# Reading the interface between a minibinder and a sensory transduction regulator

The surface this minibinder covers is a patchwork of helices, strands and loops, where hydrophobic side chains lie among charged and polar ones. It belongs to a sensory transduction regulator from Actinomycetes, and the sequence shown may be a single domain of that protein.

Target sequence: MTDLARLSAILDGLGVAWEPGAREGETVVTLPGEHKLRTVVSLHVGARALELRAFVIRNPDERHEDFYRFLLRRALRLPGLGYAVDAAGDVYVTARVPLGGLDEQTVDELLGGVLAACDEPFDDLLRIGFWTSIRREWAWRVSRGEPTTNLEAFRSELEAEDGAG

Starting binder, 81 residues: MKIEQKILKKELRKFLKILEEKSKKNPNMSLEEILRETIKEFSDLPKPYKKVLAKLYLEFVYGEKPGIEEVIKYIESLIKE

The two are predicted to dock like this:
């Protein structure tokens, strides 16, 4: 059994839906989240390791130091996972896992960790790196009497800031 | 209130249809503007469904900024589950 076939069998055993990726040796798993609708995880079987990558959020508009510090502090509690920034400034979760250690428990824990790393901080990352734009949109919509449905996740915070002035 | 997948998929199909219509009628309008205009049509939904659409908006407008074809593909994948 190839390492790719073994990964597919593990995912099937976990009841996790997967698709072949665009690259040879790549499997794509999509995980639903509480803050993000979907976290798309790329699992690439290399020569000696399973290479994991999942997109978190795009390059922030502002407060890059606070944004990256937040990620670095959070990464301290991520077993075997790390945050990375690509050339465009976009944030990913990455991992490299030896192929010989893969089983259902190991893959299940890996996917759970990746999901948590991508999904749990999402609203906080928006508050740090995109808040000026979010607040500006809220104020503009309120001033025009337009629906604010698109910003529902931050309504109480945005309303509190309006009252503070 | 509990989200029923049948209802969610129905609303996502409606969302996709409206999004595509606005995109075609307004070729100079940015994806951000099209998404903002589309989500207005859904302000009367029960809160759990509105929260799903708000997550979609935040993800695509602030978190990722994909192209319109990428957004359509993502929404279609949610419907096909």
């Amino acid at each position: 059994m190839t390492d790719l076939a073994r990964l597919s069998a593990i995912l099937d055993g976990l009841g996790v839906a997967w698709e072949p990726g665009a690259r040879e040796g790549e499997t794509v798993v999509t995980l639903p989240g509480e803050h993000k609708l979907r976290t798309v995880v790329s699992l690439h079987v290399g020569a000696r390791a399973l290479e994991l990558r999942a997109f978190v959020i795009r390059n922030p508009d502002e407060r890059h130091e606070d944004f990256y510090r937040f990620l670095l502090r959070r990464a301290l509690r991520l077993p075997g996972l790390g945050y990375a920034v690509d050339a465009a400034g976009d944030v990913y979760v990455t991992a490299r896992v030896p192929l010989g250690g893969l089983d259902e428990q190991t893959v299940d824990e890996l996917l759970g960790g990746v999901l948590a790393a991508c999904d749990e901080p999402f609203d906080d990352l928006l508050r740090i790196g995109f808040w000026t734009s979010i607040r500006r949109e809220w104020a503009w919509r309120v001033s025009r009497g337009e629906p604010t449905t698109n910003l529902e996740a931050f309504r109480s915070e945005l309303e509190a800031e309006d009252g503070a002035g | 209130m509990k989200i029923e997948q049948k209802i969610l998929k129905k609303e996502l199909r409606k969302f996709l249809k409206i999004l595509e219509e606005k995109s075609k009628k307004n070729p100079n309008m940015s994806l951000e503007e099209i998404l903002r205009e589309t989500i207005k049509e859904f302000s009367d939904l029960p809160k759990p469904y509105k929260k799903v659409l708000a997550k979609l908006y935040l993800e695509f407008v602030y978190g990722e900024k994909p192209g319109i074809e990428e957004v359509i593909k993502y929404i279609e994948s949610l419907i096909k589950e």

All structures here, and the effect of every swap, are computed rather than measured. Each design makes one swap in the running best, which at first is the starting binder.

## K65G

Would the binder hold the target more firmly with K65G? No, it is predicted to hold far less firmly. Binder K65 sits in a loop and rests against target R58, despite their shared positive charge. With glycine, the binder has no reliable placement, so its contacts cannot be read. Losing the side chain and loosening the loop may both contribute.

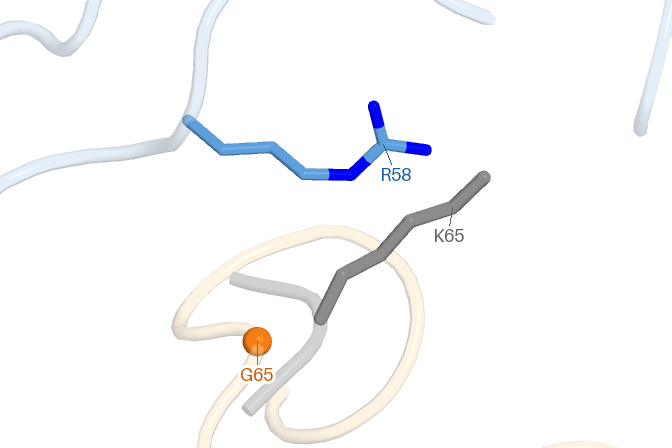
K65G beside target R58, with the old side chain in gray, the new residue in orange and target residues in blue. These views use one predicted model apiece and draw its polar contacts as dashes; the text counts only contacts that most of the models share.

## K40M

What would you expect K40M to do to binding? It is predicted to weaken it. In the binder's second helix, K40 touches target E146 and P147 and forms a salt bridge with E146. Methionine lies against target R141 and P147 and removes a like-charge pairing with R141, but that probably fails to make up for having no polar contact here.

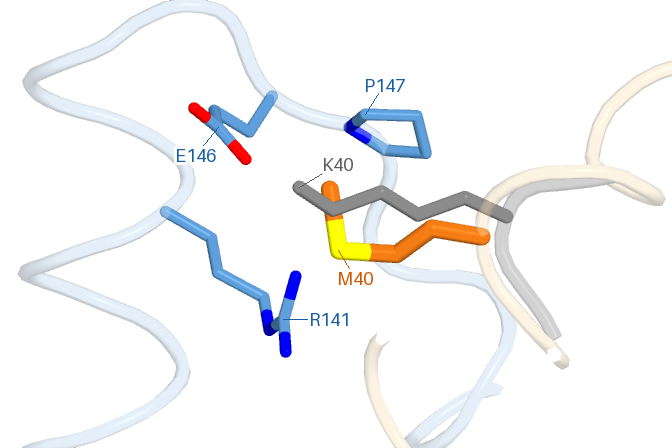
K40M with target R141, E146 and P147.

## Y62R

How does Y62R affect affinity? Predicted affinity drops sharply. Binder Y62, in the third helix, lies against target S133 and I134 and hydrogen-bonds to E137, while its backbone bonds to target R58. Arginine could in principle pair with E137, yet no dependable complex emerges, which suggests that the aromatic ring matters.

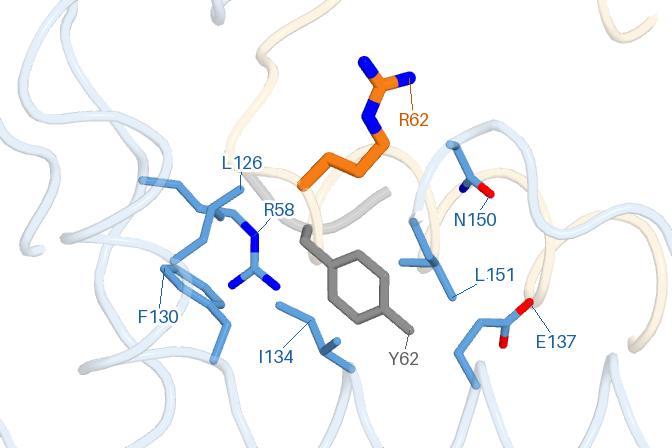
Y62R among target residues including F130, I134 and E137.

## Y62M

How does Y62M compare with the running best? It is predicted to underperform by a wide margin, and the binder's position again becomes uncertain. Methionine is hydrophobic but has neither a flat ring nor a hydroxyl. Together, the two swaps suggest that this site needs tyrosine's combination of shape and hydrogen bonding.

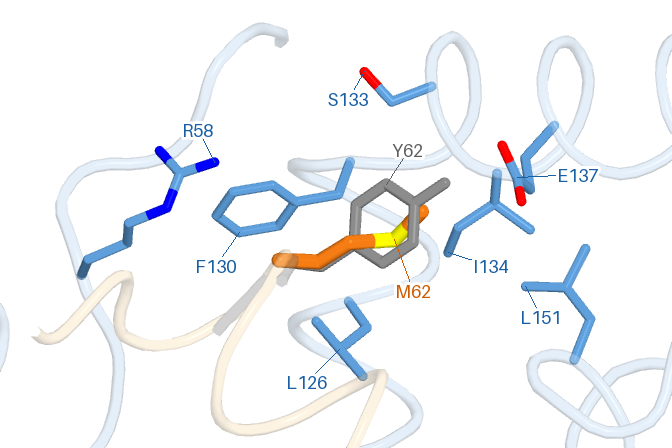
Y62M among target residues including F130, S133, I134 and E137.

## E59P

Does binding rise after E59P? No, it is computed to fall steeply. Binder E59 touches target K36 and F122 and hydrogen-bonds to the backbone of target L37. The proline design has no trustworthy arrangement to inspect. Because proline lacks the backbone hydrogen that a helix uses, it may distort the third helix as well as remove those contacts.

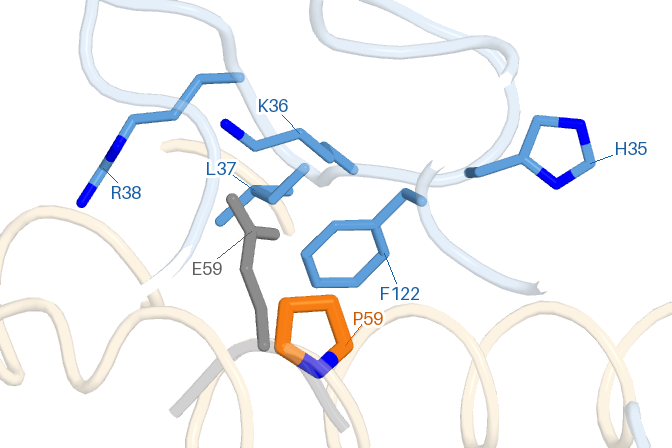
E59P with target H35, K36, L37, R38 and F122.

## E64T

Would E64T give the binder a firmer hold? Yes, a far firmer one in the prediction, and this design becomes the running best. At the end of the third helix, both glutamate and threonine rest on target F55. A small, uncharged side chain plausibly suits that aromatic neighbor better than a carboxylate does.

Contacts also shift elsewhere. Binder S77 gains a backbone hydrogen bond to target R38, and binder K55 settles against target E34, while hydrogen bonds to the target backbone at G33 and L37 disappear.

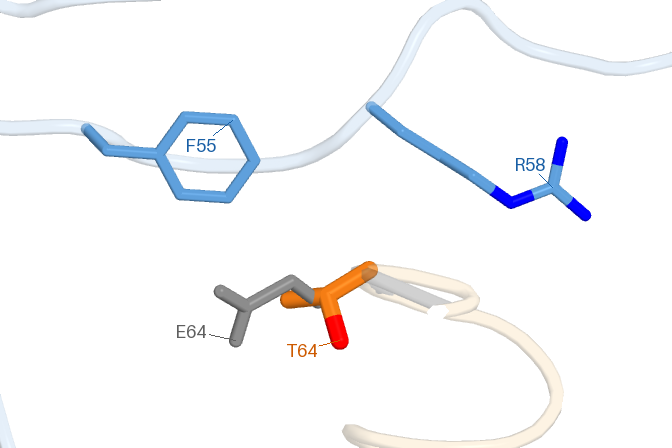
E64T with target F55 and R58.

## K50N

What, if anything, should K50N do to binding strength? It is expected to weaken it greatly. Lysine and asparagine at this third-helix position both touch target T149, and the binder even adds contacts elsewhere, with target E137 and L37. The contacts do not explain the loss.

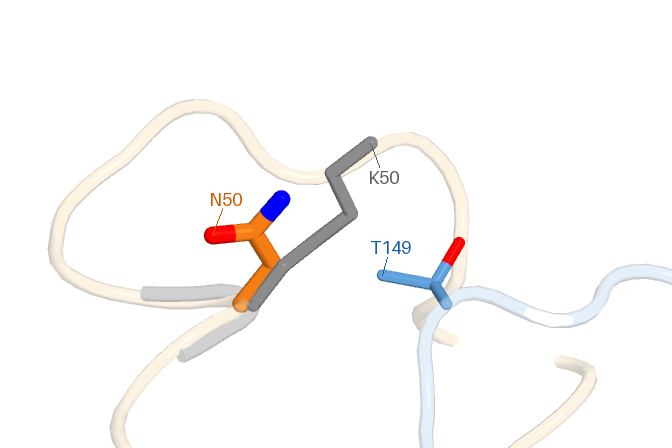
K50N beside target T149.

## K65Y

What is the effect of K65Y on affinity? Modelled affinity decreases greatly. Tyrosine keeps the loop's contact with target R58, removes the like charge and adds a hydrogen bond to target D90. However, binder K40 and S43 lose their packing against target E146 and P147, so the local gain may come at the expense of the fit elsewhere.

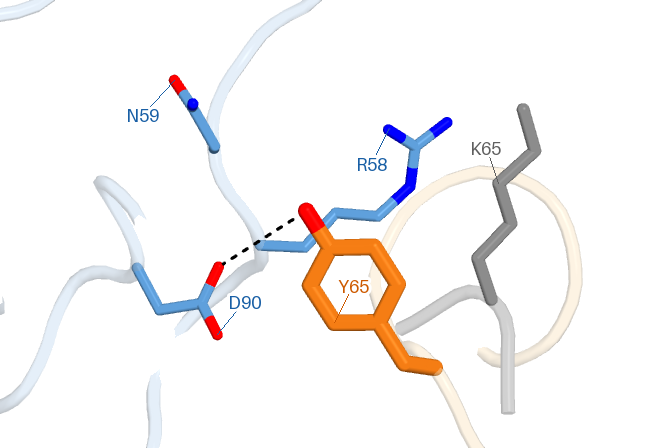
K65Y with target R58, N59 and D90.

## K40H

How does K40H fare against the running best? The prediction is a rough match, so the swap is not kept. Histidine gives up the salt bridge to target E146, but touches target P147 and T149 and hydrogen-bonds to N150 and the P147 backbone. These new polar contacts, which methionine did not make, may offset the loss.

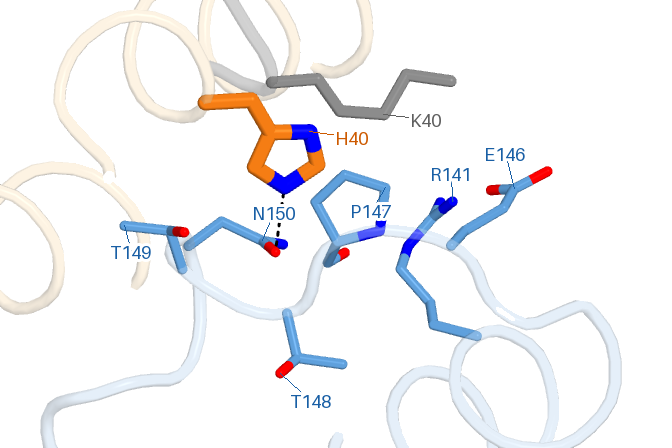
K40H with target R141 and the stretch from E146 to N150.

## V61I

Does V61I raise binding? No, predicted binding falls a long way. In the third helix, either side chain only grazes target R58. Binder S77 loses its backbone hydrogen bond to target R38, although binder Y57 gains a bond to target N150. The extra carbon may disturb the binder's own packing, but the local contacts offer no explanation.

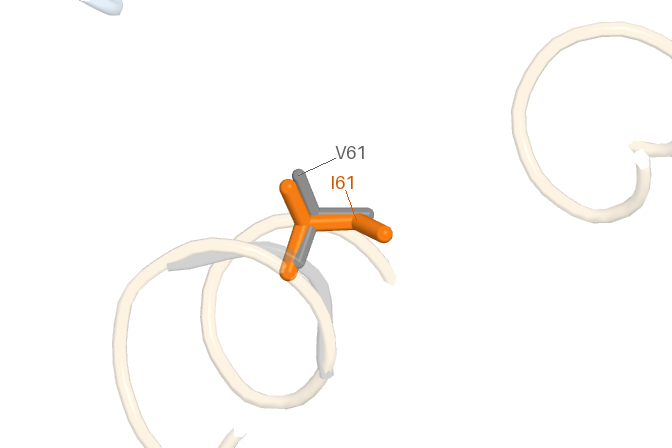
V61I, with no target residue near enough to be drawn.

## L58A

Would the binder grip more tightly with L58A? No, its predicted grip is looser. Binder L58 reaches from the third helix to target F154, whereas alanine only brushes target L126 and F154. Shortening the side chain probably leaves this hydrophobic patch underfilled.

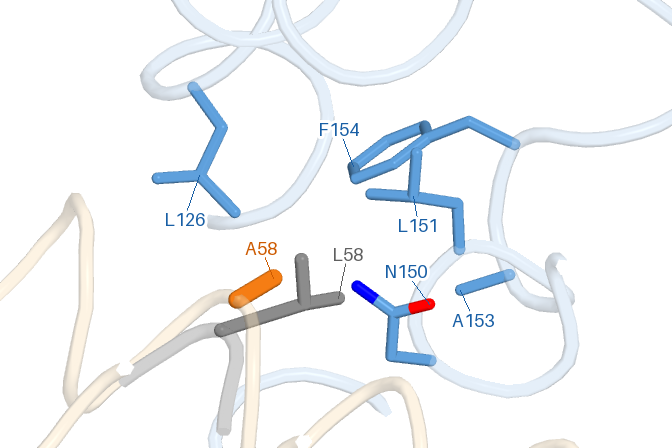
L58A among target residues including L126 and F154.

## K65E

What would you expect from K65E? Binding is predicted to weaken greatly. Glutamate turns the like-charge pairing with target R58 into a salt bridge, but the binder loses packing against target H35, E146 and P147. Glycine, tyrosine and glutamate all fare much worse than lysine, so K65 may support the binder's loop in a way that its target contacts do not reveal.

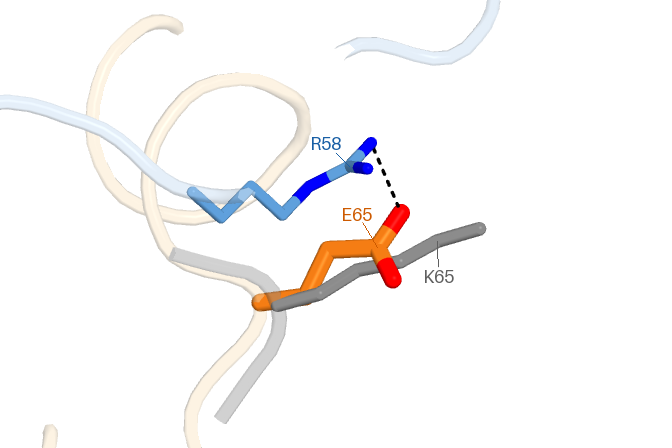
K65E beside target R58.

## R36Y

What does R36Y do to affinity? Predicted affinity increases, and the swap joins E64T in the running best. Binder R36, in the second helix, forms a salt bridge with target E137. Tyrosine instead lies against target R141 and N150 and hydrogen-bonds to the backbone of P147. A neutral ring may suit the neighborhood of positively charged R141 better. The gain comes even though binder K40 also loses its salt bridge to target E146.

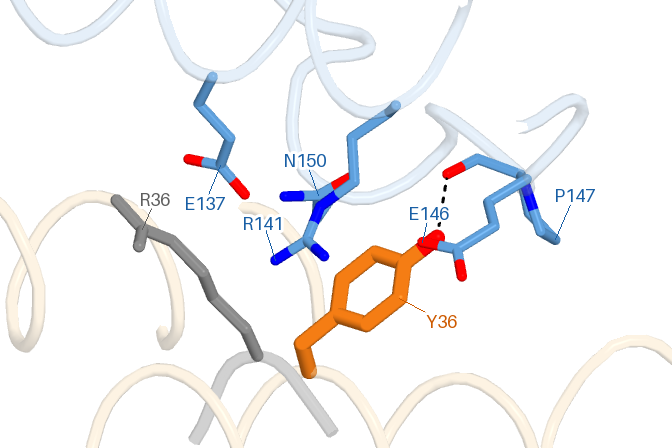
R36Y with target E137, R141, E146, P147 and N150.

## L58V

Where does L58V stand relative to the running best? It is predicted to be about level, and leucine stays. Both side chains contact target L126 and F154. Unlike alanine, valine appears large enough to cover this hydrophobic patch.

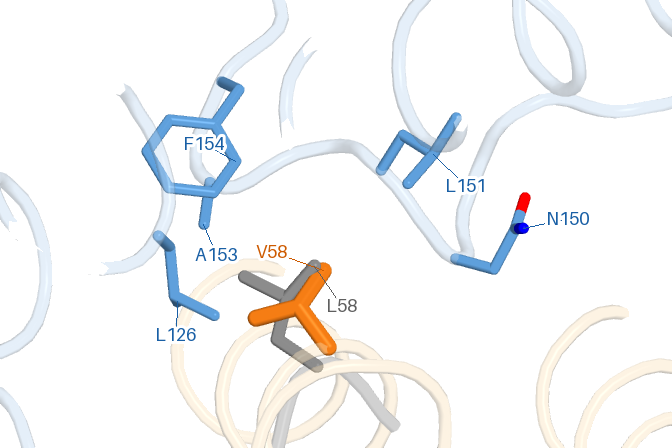
L58V among target residues including L126 and F154.

## Y57E

Does binding go up with Y57E? No, it drops sharply in the prediction. Binder Y57, in the third helix, rests against target E137 and N150 and hydrogen-bonds to E137. Glutamate still touches N150 and gains a salt bridge to target R141, but puts a negative charge beside E137. That repulsion and the missing ring probably outweigh the new pairing. Binder Y36 also loses its hydrogen bond to target P147.

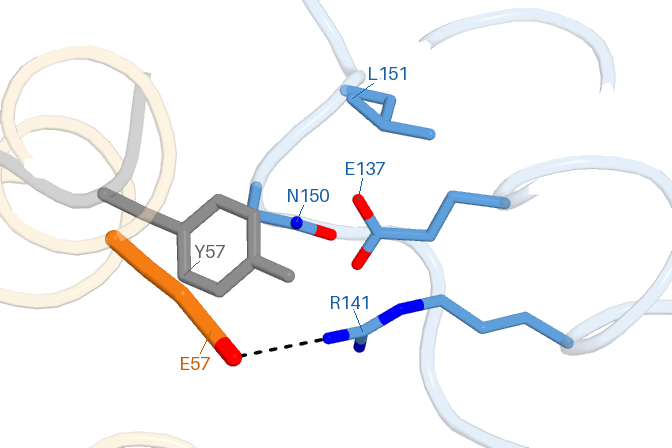
Y57E with target E137, R141, N150 and L151.

## V52D

Would V52D make the binder hold on more firmly? No, the modelled hold is about as firm as before, and the swap is set aside. Valine and aspartate both just skim target L37 from the third helix. This position seems peripheral enough to accept a charge.

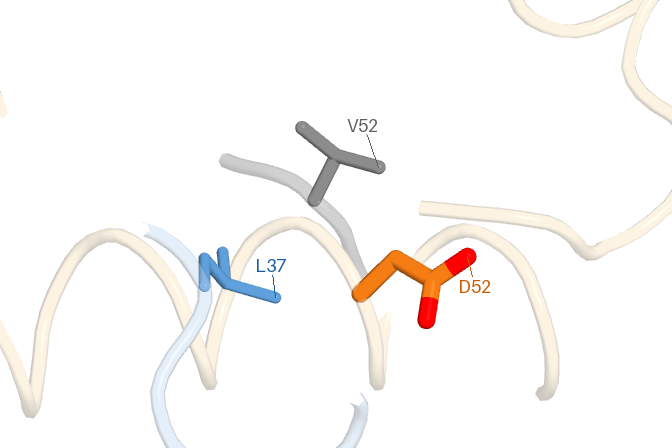
V52D beside target L37.

## L78M

What is L78M likely to do to binding? Probably nothing, according to the prediction, so the running best is unchanged. Binder L78, in the fourth helix, touches target L37 and R38, while methionine keeps only R38. Binder Y74 and S77 also lose some packing there, suggesting that this edge tolerates small rearrangements.

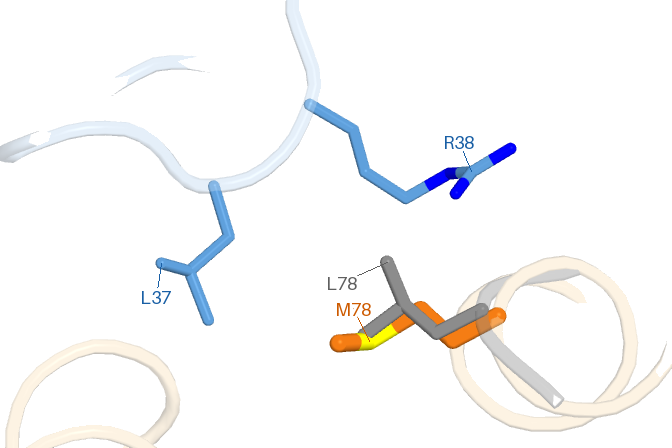
L78M with target L37 and R38.

## E32V

How does affinity respond to E32V? There is no discernible predicted effect, and the swap is not carried forward. Binder E32, in the second helix, sits near the like charge of target E137. Valine removes that pairing but makes no lasting target contact, which suggests that the repulsion costs little.

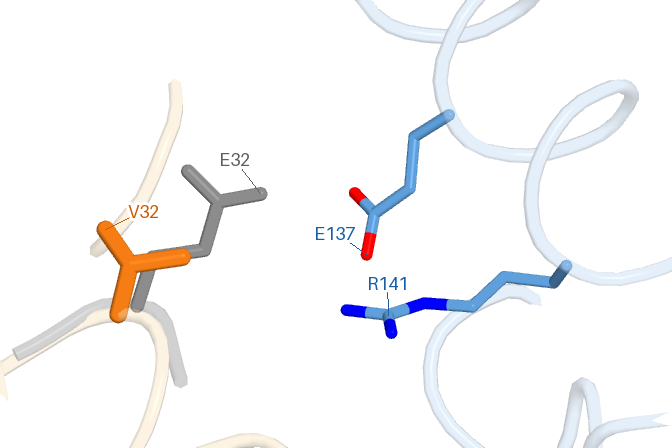
E32V with target E137 and R141.

## What this target wants from a binder

The best design overall carries E64T and R36Y, and is predicted to bind far better than the start, with a confidently modelled interface.

Final binder: MKIEQKILKKELRKFLKILEEKSKKNPNMSLEEILYETIKEFSDLPKPYKKVLAKLYLEFVYGTKPGIEEVIKYIESLIKE

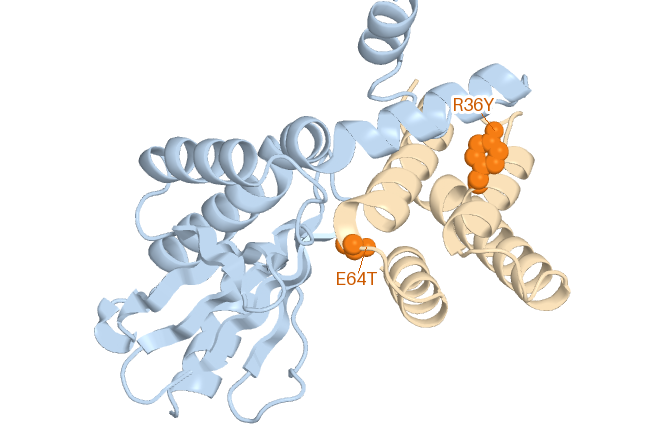
The final complex, with the target in pale blue, the binder in pale orange and the side chains that differ from the start as orange spheres.

The predictions favor an interface carried by the binder's third helix. They favor tyrosines at 57 and 62, both hydrogen-bonding to target E137, and a hydrophobic side chain such as leucine or valine at 58, against target L126 and F154. Threonine is much preferred to glutamate at binder position 64, beside target F55. In the second helix, tyrosine at 36 is preferred to arginine, meeting target R141, P147 and N150.

They also favor keeping binder K50, V61 and K65, although direct contacts do not explain why. There is more freedom at binder positions 32, 52 and 78, and position 40 accepts lysine or histidine.

The swaps to avoid, on these predictions, include proline at 59, alanine at 58, methionine at 40 and the loss of either third-helix tyrosine. A new salt bridge is no guarantee of progress: K65E and Y57E each make one, and each is predicted to bind far less well.